# A nanobody against a lumazine-binding protein, mutation by mutation

A phenylalanine sits on a loop of the lumazine-binding protein from Flavobacterium, between a second phenylalanine and a glutamate. This greasy patch with a charged edge is the site for our nanobody. Every structure and binding outcome here comes from computation, and none has been measured.

The target: MEQHEKIRNAVTEFIKAGDNSDTEKLSGILHPNFKNTQHGFFENKGVVIFDKQEYIALVAAKTFGGNPRTLEIVQLDHVGSIAMVKALLKSSKLSFTSFISLVMDENNEWTVIGNFPHITTVS

The starting nanobody: QVQLQESGGGLVQAGGSLRLSCAASGSTDNIIRMGWYRQAPGKEREFVAGIIVTGITSYADSVKGRFTISRDNAKNTVYLQMNSLKPEDTAVYYCAVYARSDDGEVLLYRAIPDYWGQGTQVTVSS

Structure prediction before any mutation:
């Protein structure tokens, strides 16, 4: 339970940093090998992968994030030094079902290493 | 509203090069992505290249290594350098723009750009 609360806090901080365009905090939460993997990105209907630096640049430009979202963690799986969270997020115009992967670093801090969102429009 | 004006089309022999330009005017502060699409006779309009305002680019597989998209942020102008042109590149090329919604949110899953230019003809002879 202590680790579950730390994992929930890391996910919450990850989402809030993106929503607030706080790229400095975001950089501290993301593992160096972070990947954002999604199906679709504007005209590209296939798989698109952004590394940590690309993701931060997209947040800085408010192409990603920059709008408030509600967050509901609906599933949390934790085994040793790894975790997977299923989250539901909703902004004014977008709905997200996201799988968020975390790893514990050498300082026993949870870092976000993957974001795998499914994004649809809110009618 | 955003208005788009393409230029640089024309006739060129296979293996040649052309550079397309697209200037945006009007409500340009809301532009988040500019790109190029093309439509050959009897075919669907297809994506060619796109650029996010932060400089991230993407290309259709058929043009990778031959075409380069770039942007002049100060002039709201996007360029498409087309090298090693082939007859199958013959098409009308359209500049296109995605813009933020009225509340500032970016609608990432829209496959159709918000604004289009009138198009410029590119013809590659064999």
């Amino acid at each position: 339970m202590e680790q579950h609360e730390k994992i929930r806090n890391a996910v919450t901080e990850f989402i809030k940093a993106g929503d607030n365009s706080d790229t400095e905090k975001l950089s501290g939460i993301l593992h160096p090998n972070f990947k954002n993997t999604q199906h679709g990105f504007f005209e590209n209907k296939g798989v698109v992968i952004f590394d940590k630096q690309e993701y931060i640049a997209l947040v800085a430009a408010k192409t990603f994030g920059g709008n408030p979202r509600t967050l509901e963690i609906v599933q949390l799986d934790h085994v040793g030094s790894i975790a997977m969270v299923k989250a539901l997020l909703k902004s004014s115009k977008l709905s997200f079902t996201s799988f968020i992967s975390l790893v514990m670093d050498e300082n026993n801090e949870w870092t976000v290493i993957g974001n795998f969102p499914h994004i649809t429009t809110v009618s | 509203q955003v208005q788009l004006q393409e230029s640089g089309g024309g006739l060129v022999q296979a293996g040649g090069s052309l550079r397309l330009s697209c200037a945006a005017s009007g409500s340009t502060d809301n532009i988040i992505r500019m790109g190029w699409y093309r439509q050959a006779p009897g075919k669907e309009r297809e994506f060619v290249a796109g650029i996010i305002v932060t400089g991230i680019t993407s290309y259709a597989d058929s043009v990778k290594g031959r075409f380069t998209i770039s942007r002049d942020n100060a002039k709201n102008t996007v360029y498409l350098q087309m090298n090693s042109l082939k007859p199958e590149d013959t098409a009308v090329y359209y500049c296109a723009v995605y813009a933020r919604s009225d509340d500032g949110e970016v609608l990432l899953y829209r496959a159709i750009p918000d604004y289009w230019g009138q198009g410029t003809q590119v013809t590659v002879s064999s």

Numbering runs sequentially along each chain, with no antibody scheme. That phenylalanine is the target's Phe42, and all three binding loops (CDR1, CDR2 and CDR3) start out touching it or its neighbor Phe41. CDR3 also reaches the target's Lys93. Each step mutates the binder, building on the best design so far and competing against it.

## Step 1: aspartate 103 to lysine, alanine 111 to aspartate

Do these CDR3 mutations reduce predicted affinity?

Result: No, it stays about the same. Asp103 has a salt bridge to the target's Lys93 and a hydrogen bond to Ser92, while lysine only grazes them. Asp111 gains a salt bridge to the target's Lys45, so loss and gain may cancel. The starting design stays.

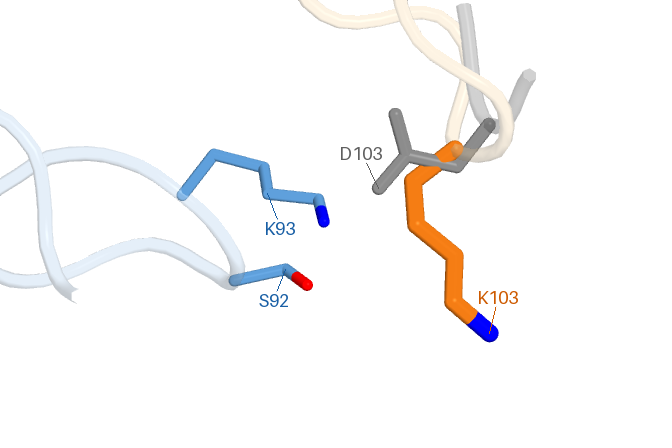
Aspartate 103 to lysine near Ser92 and Lys93, with the old side chain gray, the new one orange and target residues blue. Throughout, dashed lines are the polar contacts of just the one model drawn; some don't hold up in repeat predictions, and the text doesn't count them.

## Step 2: tyrosine 98 to isoleucine, aspartate 103 to serine

Would this CDR3 variant be expected to bind less well?

Result: No, about as well. Ile98 still meets the target's Phe42 but cannot make tyrosine's hydrogen bond to the Glu43 backbone. Little Ser103 hardly reaches the target. A new hydrogen bond from the binder's framework Tyr37 to Glu43 may compensate. Neither mutation is kept.

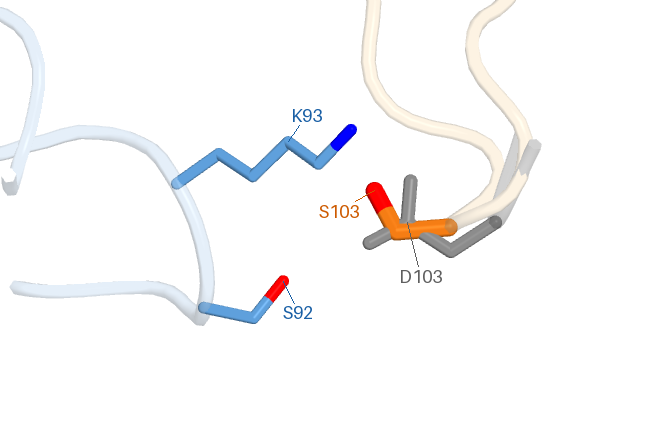
Aspartate 103 to serine, by the target's Ser92 and Lys93.

## Step 3: aspartate 103 to asparagine

What is the predicted effect on binding?

Result: Improvement. Asn103 gives up the salt bridge and hydrogen bond but, unlike lysine or serine, still rests against the target's Lys93. With the binder's Asp102 already pairing with that lysine, a neutral neighbor of aspartate's size may suit this acidic loop. Asn103 carries forward.

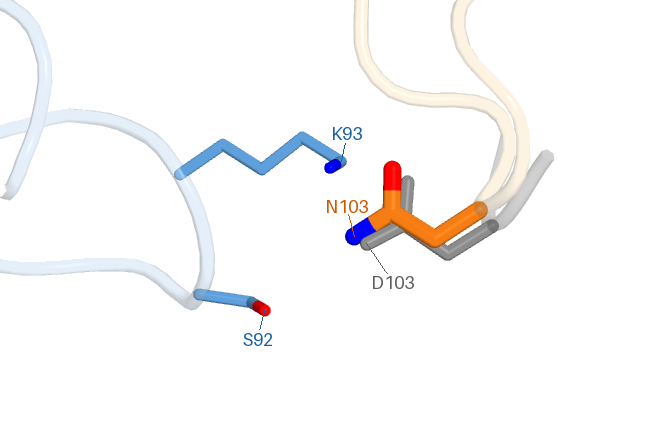
Aspartate 103 to asparagine, by the target's Ser92 and Lys93.

## Step 4: tyrosine 98 to valine, asparagine 103 to aspartate, leucine 108 to valine

Does this CDR3 trio lower computed affinity?

Result: Yes, it does. Val98 scarcely reaches the target's Phe42 and loses the Glu43 bond. Val108 keeps leucine's contacts with Phe41, Phe42 and Phe64. Asp103 regains its Lys93 salt bridge as the binder's Asp102 loses its own. Shrinking 98 and undoing step 3 are both plausible causes.

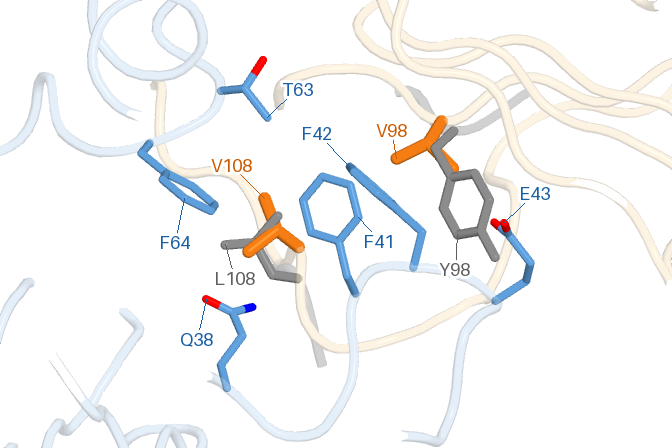
Leucine 108 and tyrosine 98 to valine, around the target's Phe41, Phe42 and Glu43.

## Step 5: tyrosine 98 to phenylalanine, aspartate 102 to methionine, asparagine 103 to aspartate

Would this variant bind less well in the model?

Result: Yes, less well. Phe98 keeps a ring against the target's Phe42 but lacks the hydroxyl for bonding to Glu43. Met102 abandons Lys93, and although Asp103 bonds to Ser92, it supplies no replacement salt bridge. The cost could lie with any of them.

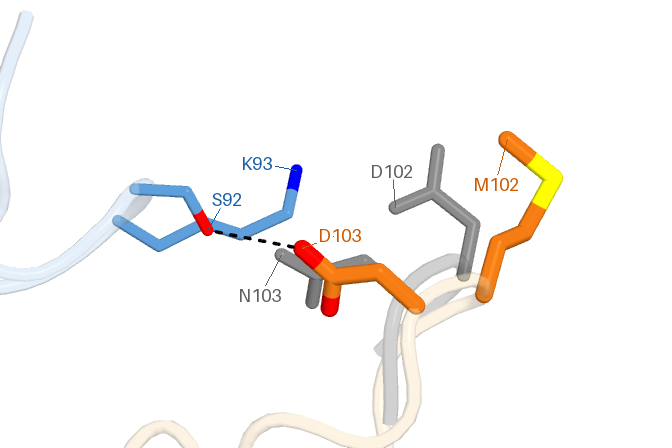
Asparagine 103 to aspartate and aspartate 102 to methionine, near the target's Ser92 and Lys93.

## Step 6: tyrosine 109 to glutamine

What verdict describes the expected change in binding?

Result: None. In the best design so far, CDR3's Tyr109 lies against the target's Leu94 and hydrogen-bonds to Thr121. Glutamine settles against Gly40 instead, suggesting the ring is dispensable. Tyrosine stays.

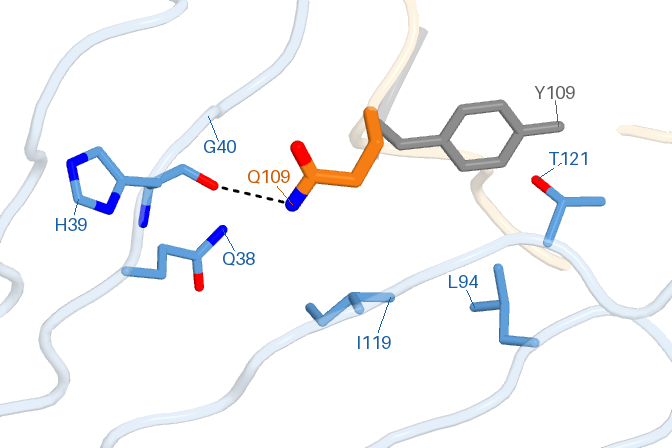
Tyrosine 109 to glutamine, among the target's Gly40, Leu94 and Thr121.

## Step 7: leucine 108 to valine, isoleucine 112 to valine

Does trimming these CDR3 residues reduce predicted affinity?

Result: No, it is essentially unchanged. Val108 touches the same target phenylalanines and preserves the backbone-to-backbone hydrogen bond with Phe42, which needs no particular side chain. Neither residue at 112 makes lasting contact. Both mutations are set aside.

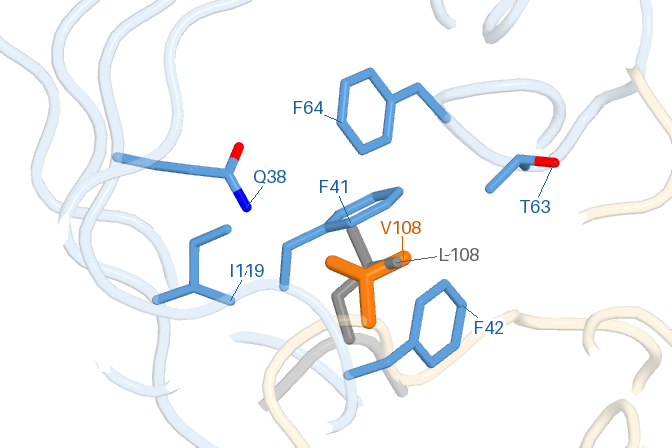
Leucine 108 to valine, by the target's Phe41, Phe42 and Phe64.

## Step 8: tyrosine 98 to asparagine

Would the Asn98 variant be expected to bind less well?

Result: Yes, less well. Asparagine still touches the target's Phe42 but loses the Glu43 backbone bond. Isoleucine lost that bond too in step 2 without a net penalty, so the likelier trouble is a small polar group against an aromatic ring.

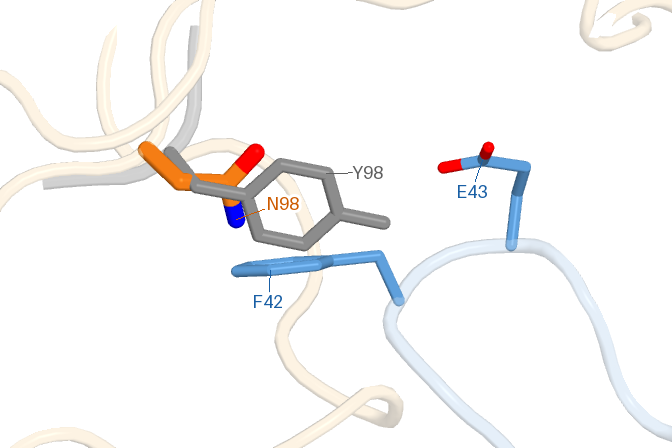
Tyrosine 98 to asparagine, beside the target's Phe42 and Glu43.

## Step 9: arginine 33 to tryptophan, isoleucine 52 to valine, tyrosine 109 to glutamine

How does predicted binding respond?

Result: Improvement. In CDR1, Trp33 trades arginine's salt bridge with the target's Glu43 for a broad ring against both Phe42 and Glu43. The binder's Tyr37 and Tyr98 now hydrogen-bond to that glutamate. CDR2's Val52 keeps Phe41 and swaps Leu58 for Phe42, while Gln109 bonds to the target's His39 backbone.

Glutamine alone changed little, which points toward 33, 52 or the combination. All three carry forward.

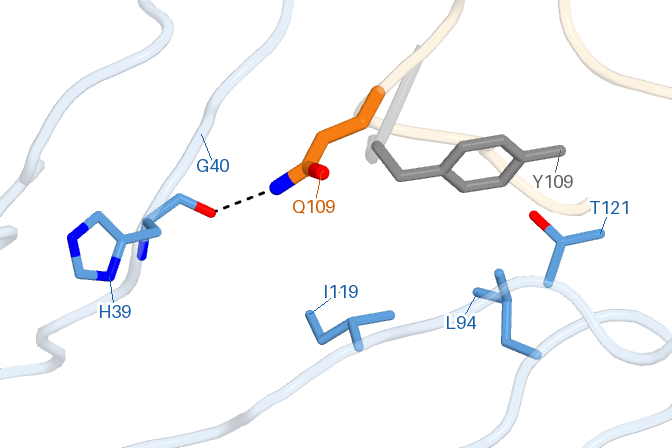
Tyrosine 109 to glutamine, among the target's His39, Gly40, Leu94 and Thr121.

## Step 10: threonine 54 to valine, serine 58 to asparagine, leucine 108 to isoleucine

Do these mutations lower computed affinity?

Result: No, they raise it. In CDR2, nonpolar Val54 touches the target's helical Ala57 as well as Leu58. The binder's Ser58 had drifted out of contact, whereas the longer Asn58 reaches the target's Asn44 and bonds to the Glu43 backbone. Ile108 reproduces leucine's contacts. The credit cannot be divided, and all three are kept.

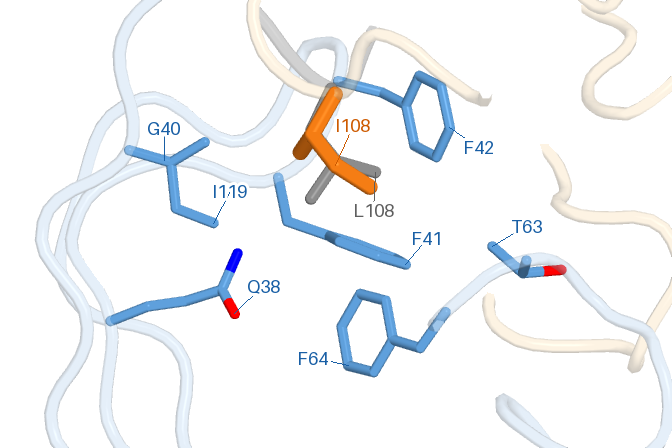
Leucine 108 to isoleucine, by the target's Phe41, Phe42 and Phe64.

## Step 11: valine 53 to serine, aspartate 102 to glutamate, isoleucine 108 to valine

Would this variant bind less well in the model?

Result: Yes, less well, and in a different pose. Val108 leaves the phenylalanines for the target's Thr23, Glu24 and Ser27, and Glu102 loses the Lys93 salt bridge. CDR2's position 53 has no lasting contact either way. Since Val108 was tolerated earlier, the contacts do not explain the move.

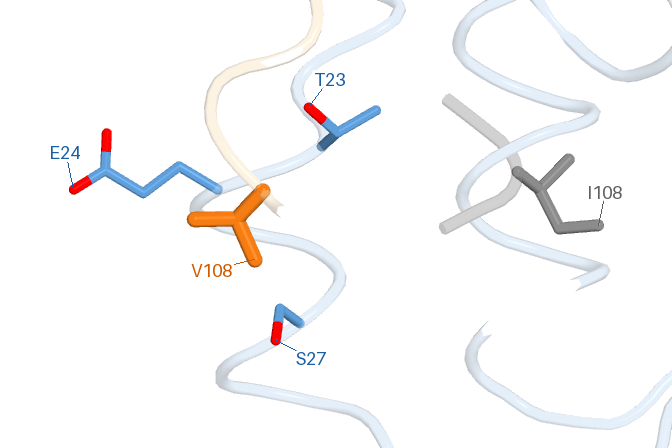
Isoleucine 108 to valine near the target's Thr23, Glu24 and Ser27, with the old binder overlaid on the new pose.

## Step 12: isoleucine 32 to leucine, asparagine 103 to arginine, leucine 107 to phenylalanine

What verdict sums up the predicted effect on binding?

Result: Decline. CDR1's Leu32 keeps the target's Phe42. In CDR3, Arg103 moves from Lys93 to Ser92, and bulkier Phe107 keeps Leu94 but exchanges Lys93 for Ile119 and Thr121. The binder's Asp102 also loses its salt bridge, so a looser hold on Lys93 may be responsible.

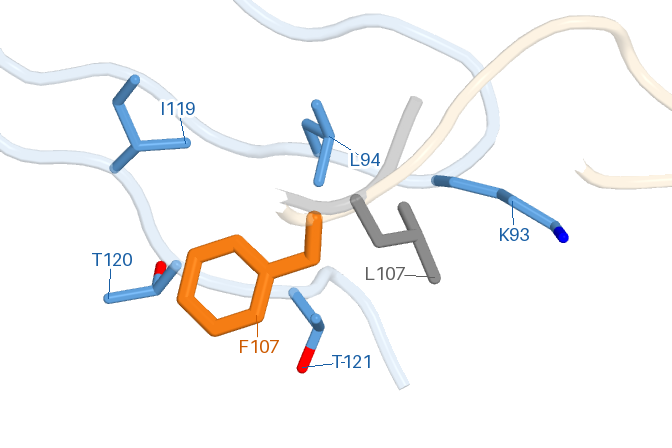
Leucine 107 to phenylalanine, among the target's Lys93, Leu94, Ile119 and Thr121.

## Step 13: isoleucine 32 to valine, valine 54 to alanine

Does shrinking these side chains reduce predicted affinity?

Result: No, it increases it. Val32 retains the target's Phe42, and Ala54 retains Ala57 and Leu58. The binder's Val53 now reaches the target's Ala61, perhaps because less bulk lets CDR2 nestle closer to the helix. Both mutations carry forward.

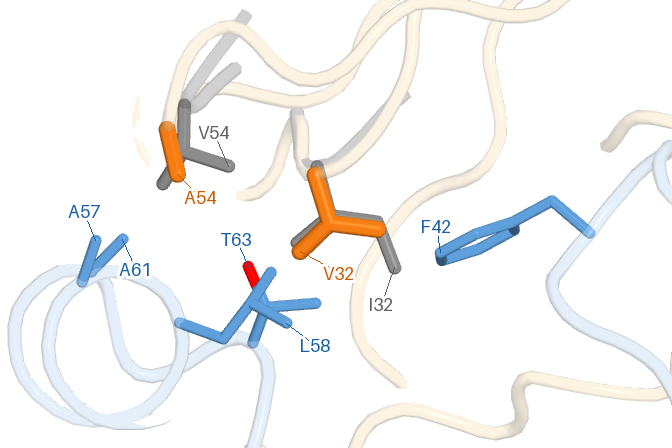
Valine 54 to alanine and isoleucine 32 to valine, with the target's Phe42, Ala57, Leu58 and Ala61.

## Step 14: valine 32 to isoleucine, isoleucine 108 to valine, arginine 110 to glutamate

Would this variant be expected to bind less well?

Result: Yes, less well. Positions 32 and 108 keep their contacts. CDR3's Arg110 only brushes the target's Lys45, and glutamate forms no steady pair with it despite the opposite charge. Elsewhere, the binder's Tyr98 loses its bond to Glu43 and Asp102 its bridge to Lys93, but no single mutation is clearly the cause.

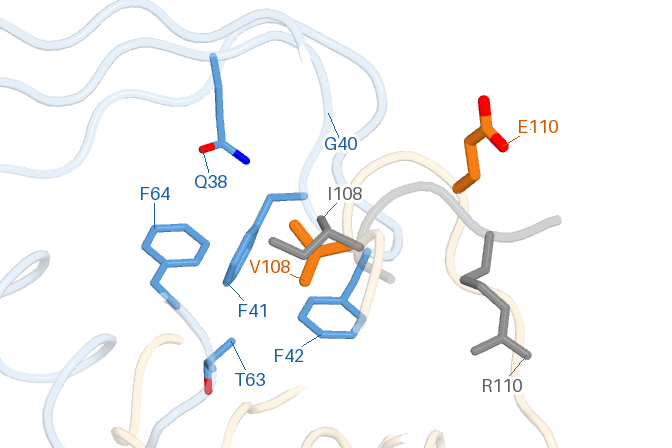
Isoleucine 108 to valine and arginine 110 to glutamate, with the target's Phe41, Phe42 and Phe64.

## Step 15: alanine 54 to leucine, isoleucine 108 to leucine

What happens to modelled binding?

Result: Decline. Leu54 reaches the target's Ala61 while the binder's Val53 loses it, hinting at crowding. Leu108 picks up Phe64 but drops the backbone bond to Phe42. Leucine made that bond in earlier designs, so the loss may depend on its surroundings.

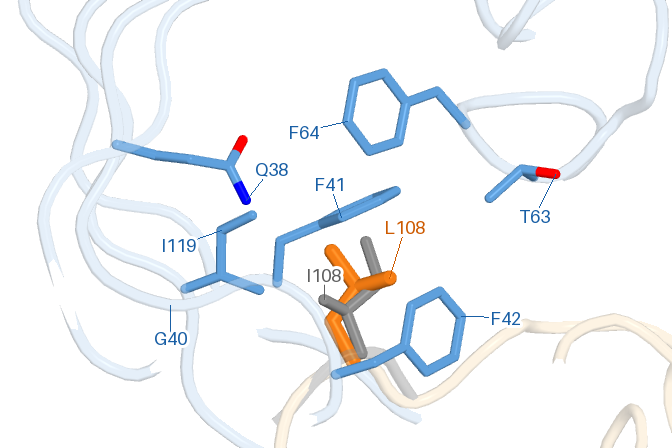
Isoleucine 108 to leucine, by the target's Phe41, Phe42 and Phe64.

## Step 16: tryptophan 33 to tyrosine, alanine 54 to threonine

Does this pair lower computed affinity?

Result: Yes, it does. Tyr33 meets the target's Phe42 and Glu43 as tryptophan does, though with a smaller ring. Thr54 keeps Leu58 but loses Ala57, and the binder's Val53 again leaves Ala61. A poorer fit to the helix, less aromatic surface or both could account for it.

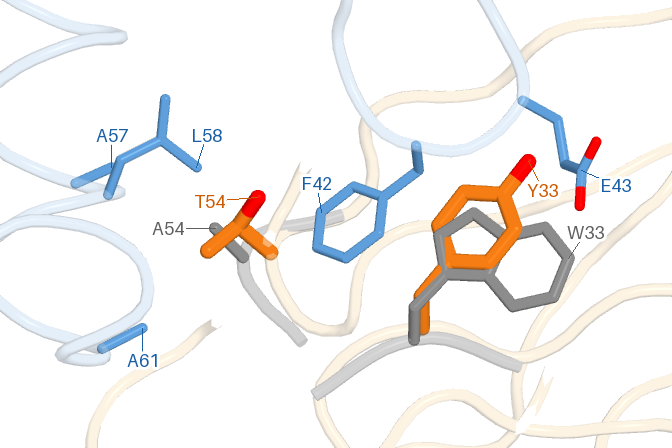
Alanine 54 to threonine and tryptophan 33 to tyrosine, with the target's Phe42, Glu43, Ala57 and Leu58.

## Step 17: glutamate 105 to tyrosine

Would the Tyr105 variant be predicted to bind less well?

Result: Yes, far less well, and the pose shifts. CDR3's Glu105 lies against the target's Asn67 and Lys93, hydrogen-bonding to Ser91 and the Lys93 backbone. Tyrosine turns toward Phe64 and Ile119 instead. The binder's Asp102 takes over those bonds but loses its salt bridge. The glutamate appears to anchor CDR3 in a polar niche that a large ring cannot use.

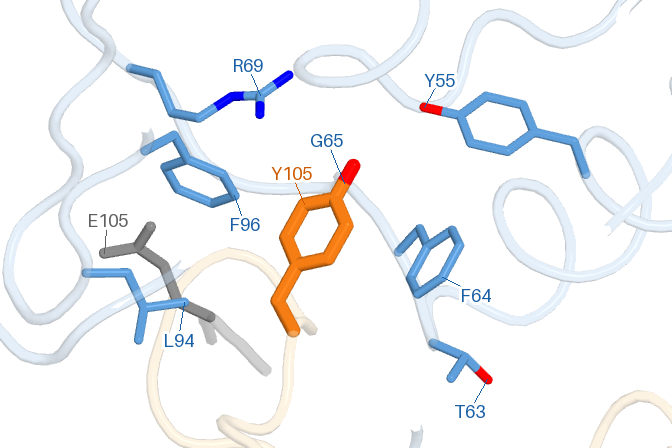
Glutamate 105 to tyrosine near the target's Thr63, Phe64 and Leu94, with the old binder overlaid on the new pose.

## Step 18: isoleucine 56 to valine, arginine 100 to isoleucine, asparagine 103 to threonine

What word captures the expected effect on binding?

Result: Decline. CDR2's shorter Val56 keeps the target's Phe50 and gains Phe41 but loses Glu54 and Leu58. CDR3's Arg100 donates hydrogen bonds to the target's backbone at Ala61 and Lys62, which isoleucine's side chain cannot do. Thr103 still touches Lys93, making the other mutations the likelier causes.

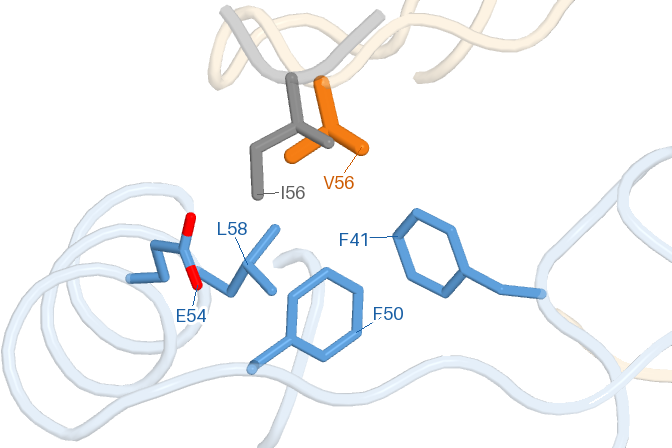
Isoleucine 56 to valine, among the target's Phe41, Phe50, Glu54 and Leu58.

## What this target wants

The best design overall comes from step 13. It has a confidently modelled interface and is predicted to bind far better than the start. Its mutations leave Val32, Trp33, Val52, Ala54, Asn58, Asn103, Ile108 and Gln109.

Its sequence: QVQLQESGGGLVQAGGSLRLSCAASGSTDNIVWMGWYRQAPGKEREFVAGIVVAGITNYADSVKGRFTISRDNAKNTVYLQMNSLKPEDTAVYYCAVYARSDNGEVLIQRAIPDYWGQGTQVTVSS

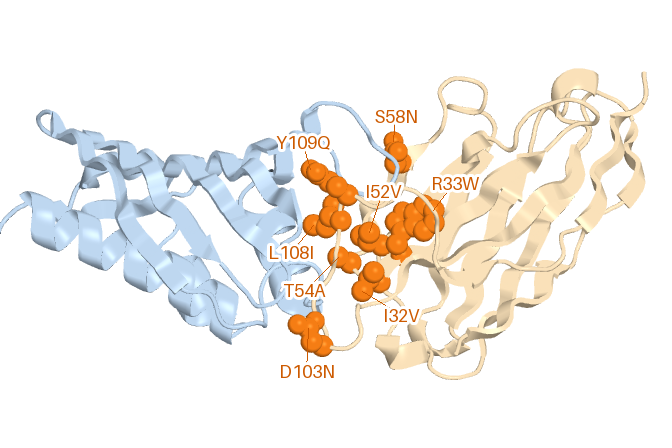
The whole final complex, with the target pale blue, the binder pale orange and side chains that differ from the start as orange spheres.

The predictions favor a nonpolar collar around the target's Phe41 and Phe42: aliphatic side chains at binder positions 32, 52, 106 and 108, and large rings at 33 and 98. The backbone of 108 bonds to Phe42, while the hydroxyls of the binder's Tyr37 and Tyr98 serve the target's Glu43.

Along the target's helix, they favor a small Ala54 on the binder, with Ile56 alongside and Arg100 bonding to the backbone at the helix's end. These preferences come from combined mutations, so they are less certain.

At the target's Lys93 loop, single mutations give the clearest guidance: the predictions favor glutamate at binder position 105 and neutral asparagine at 103, next to the salt bridge from Asp102. They argue against a ring at 105, a small polar residue at 98 and, more tentatively, bulk at 54 or changes that pull CDR3 off Lys93.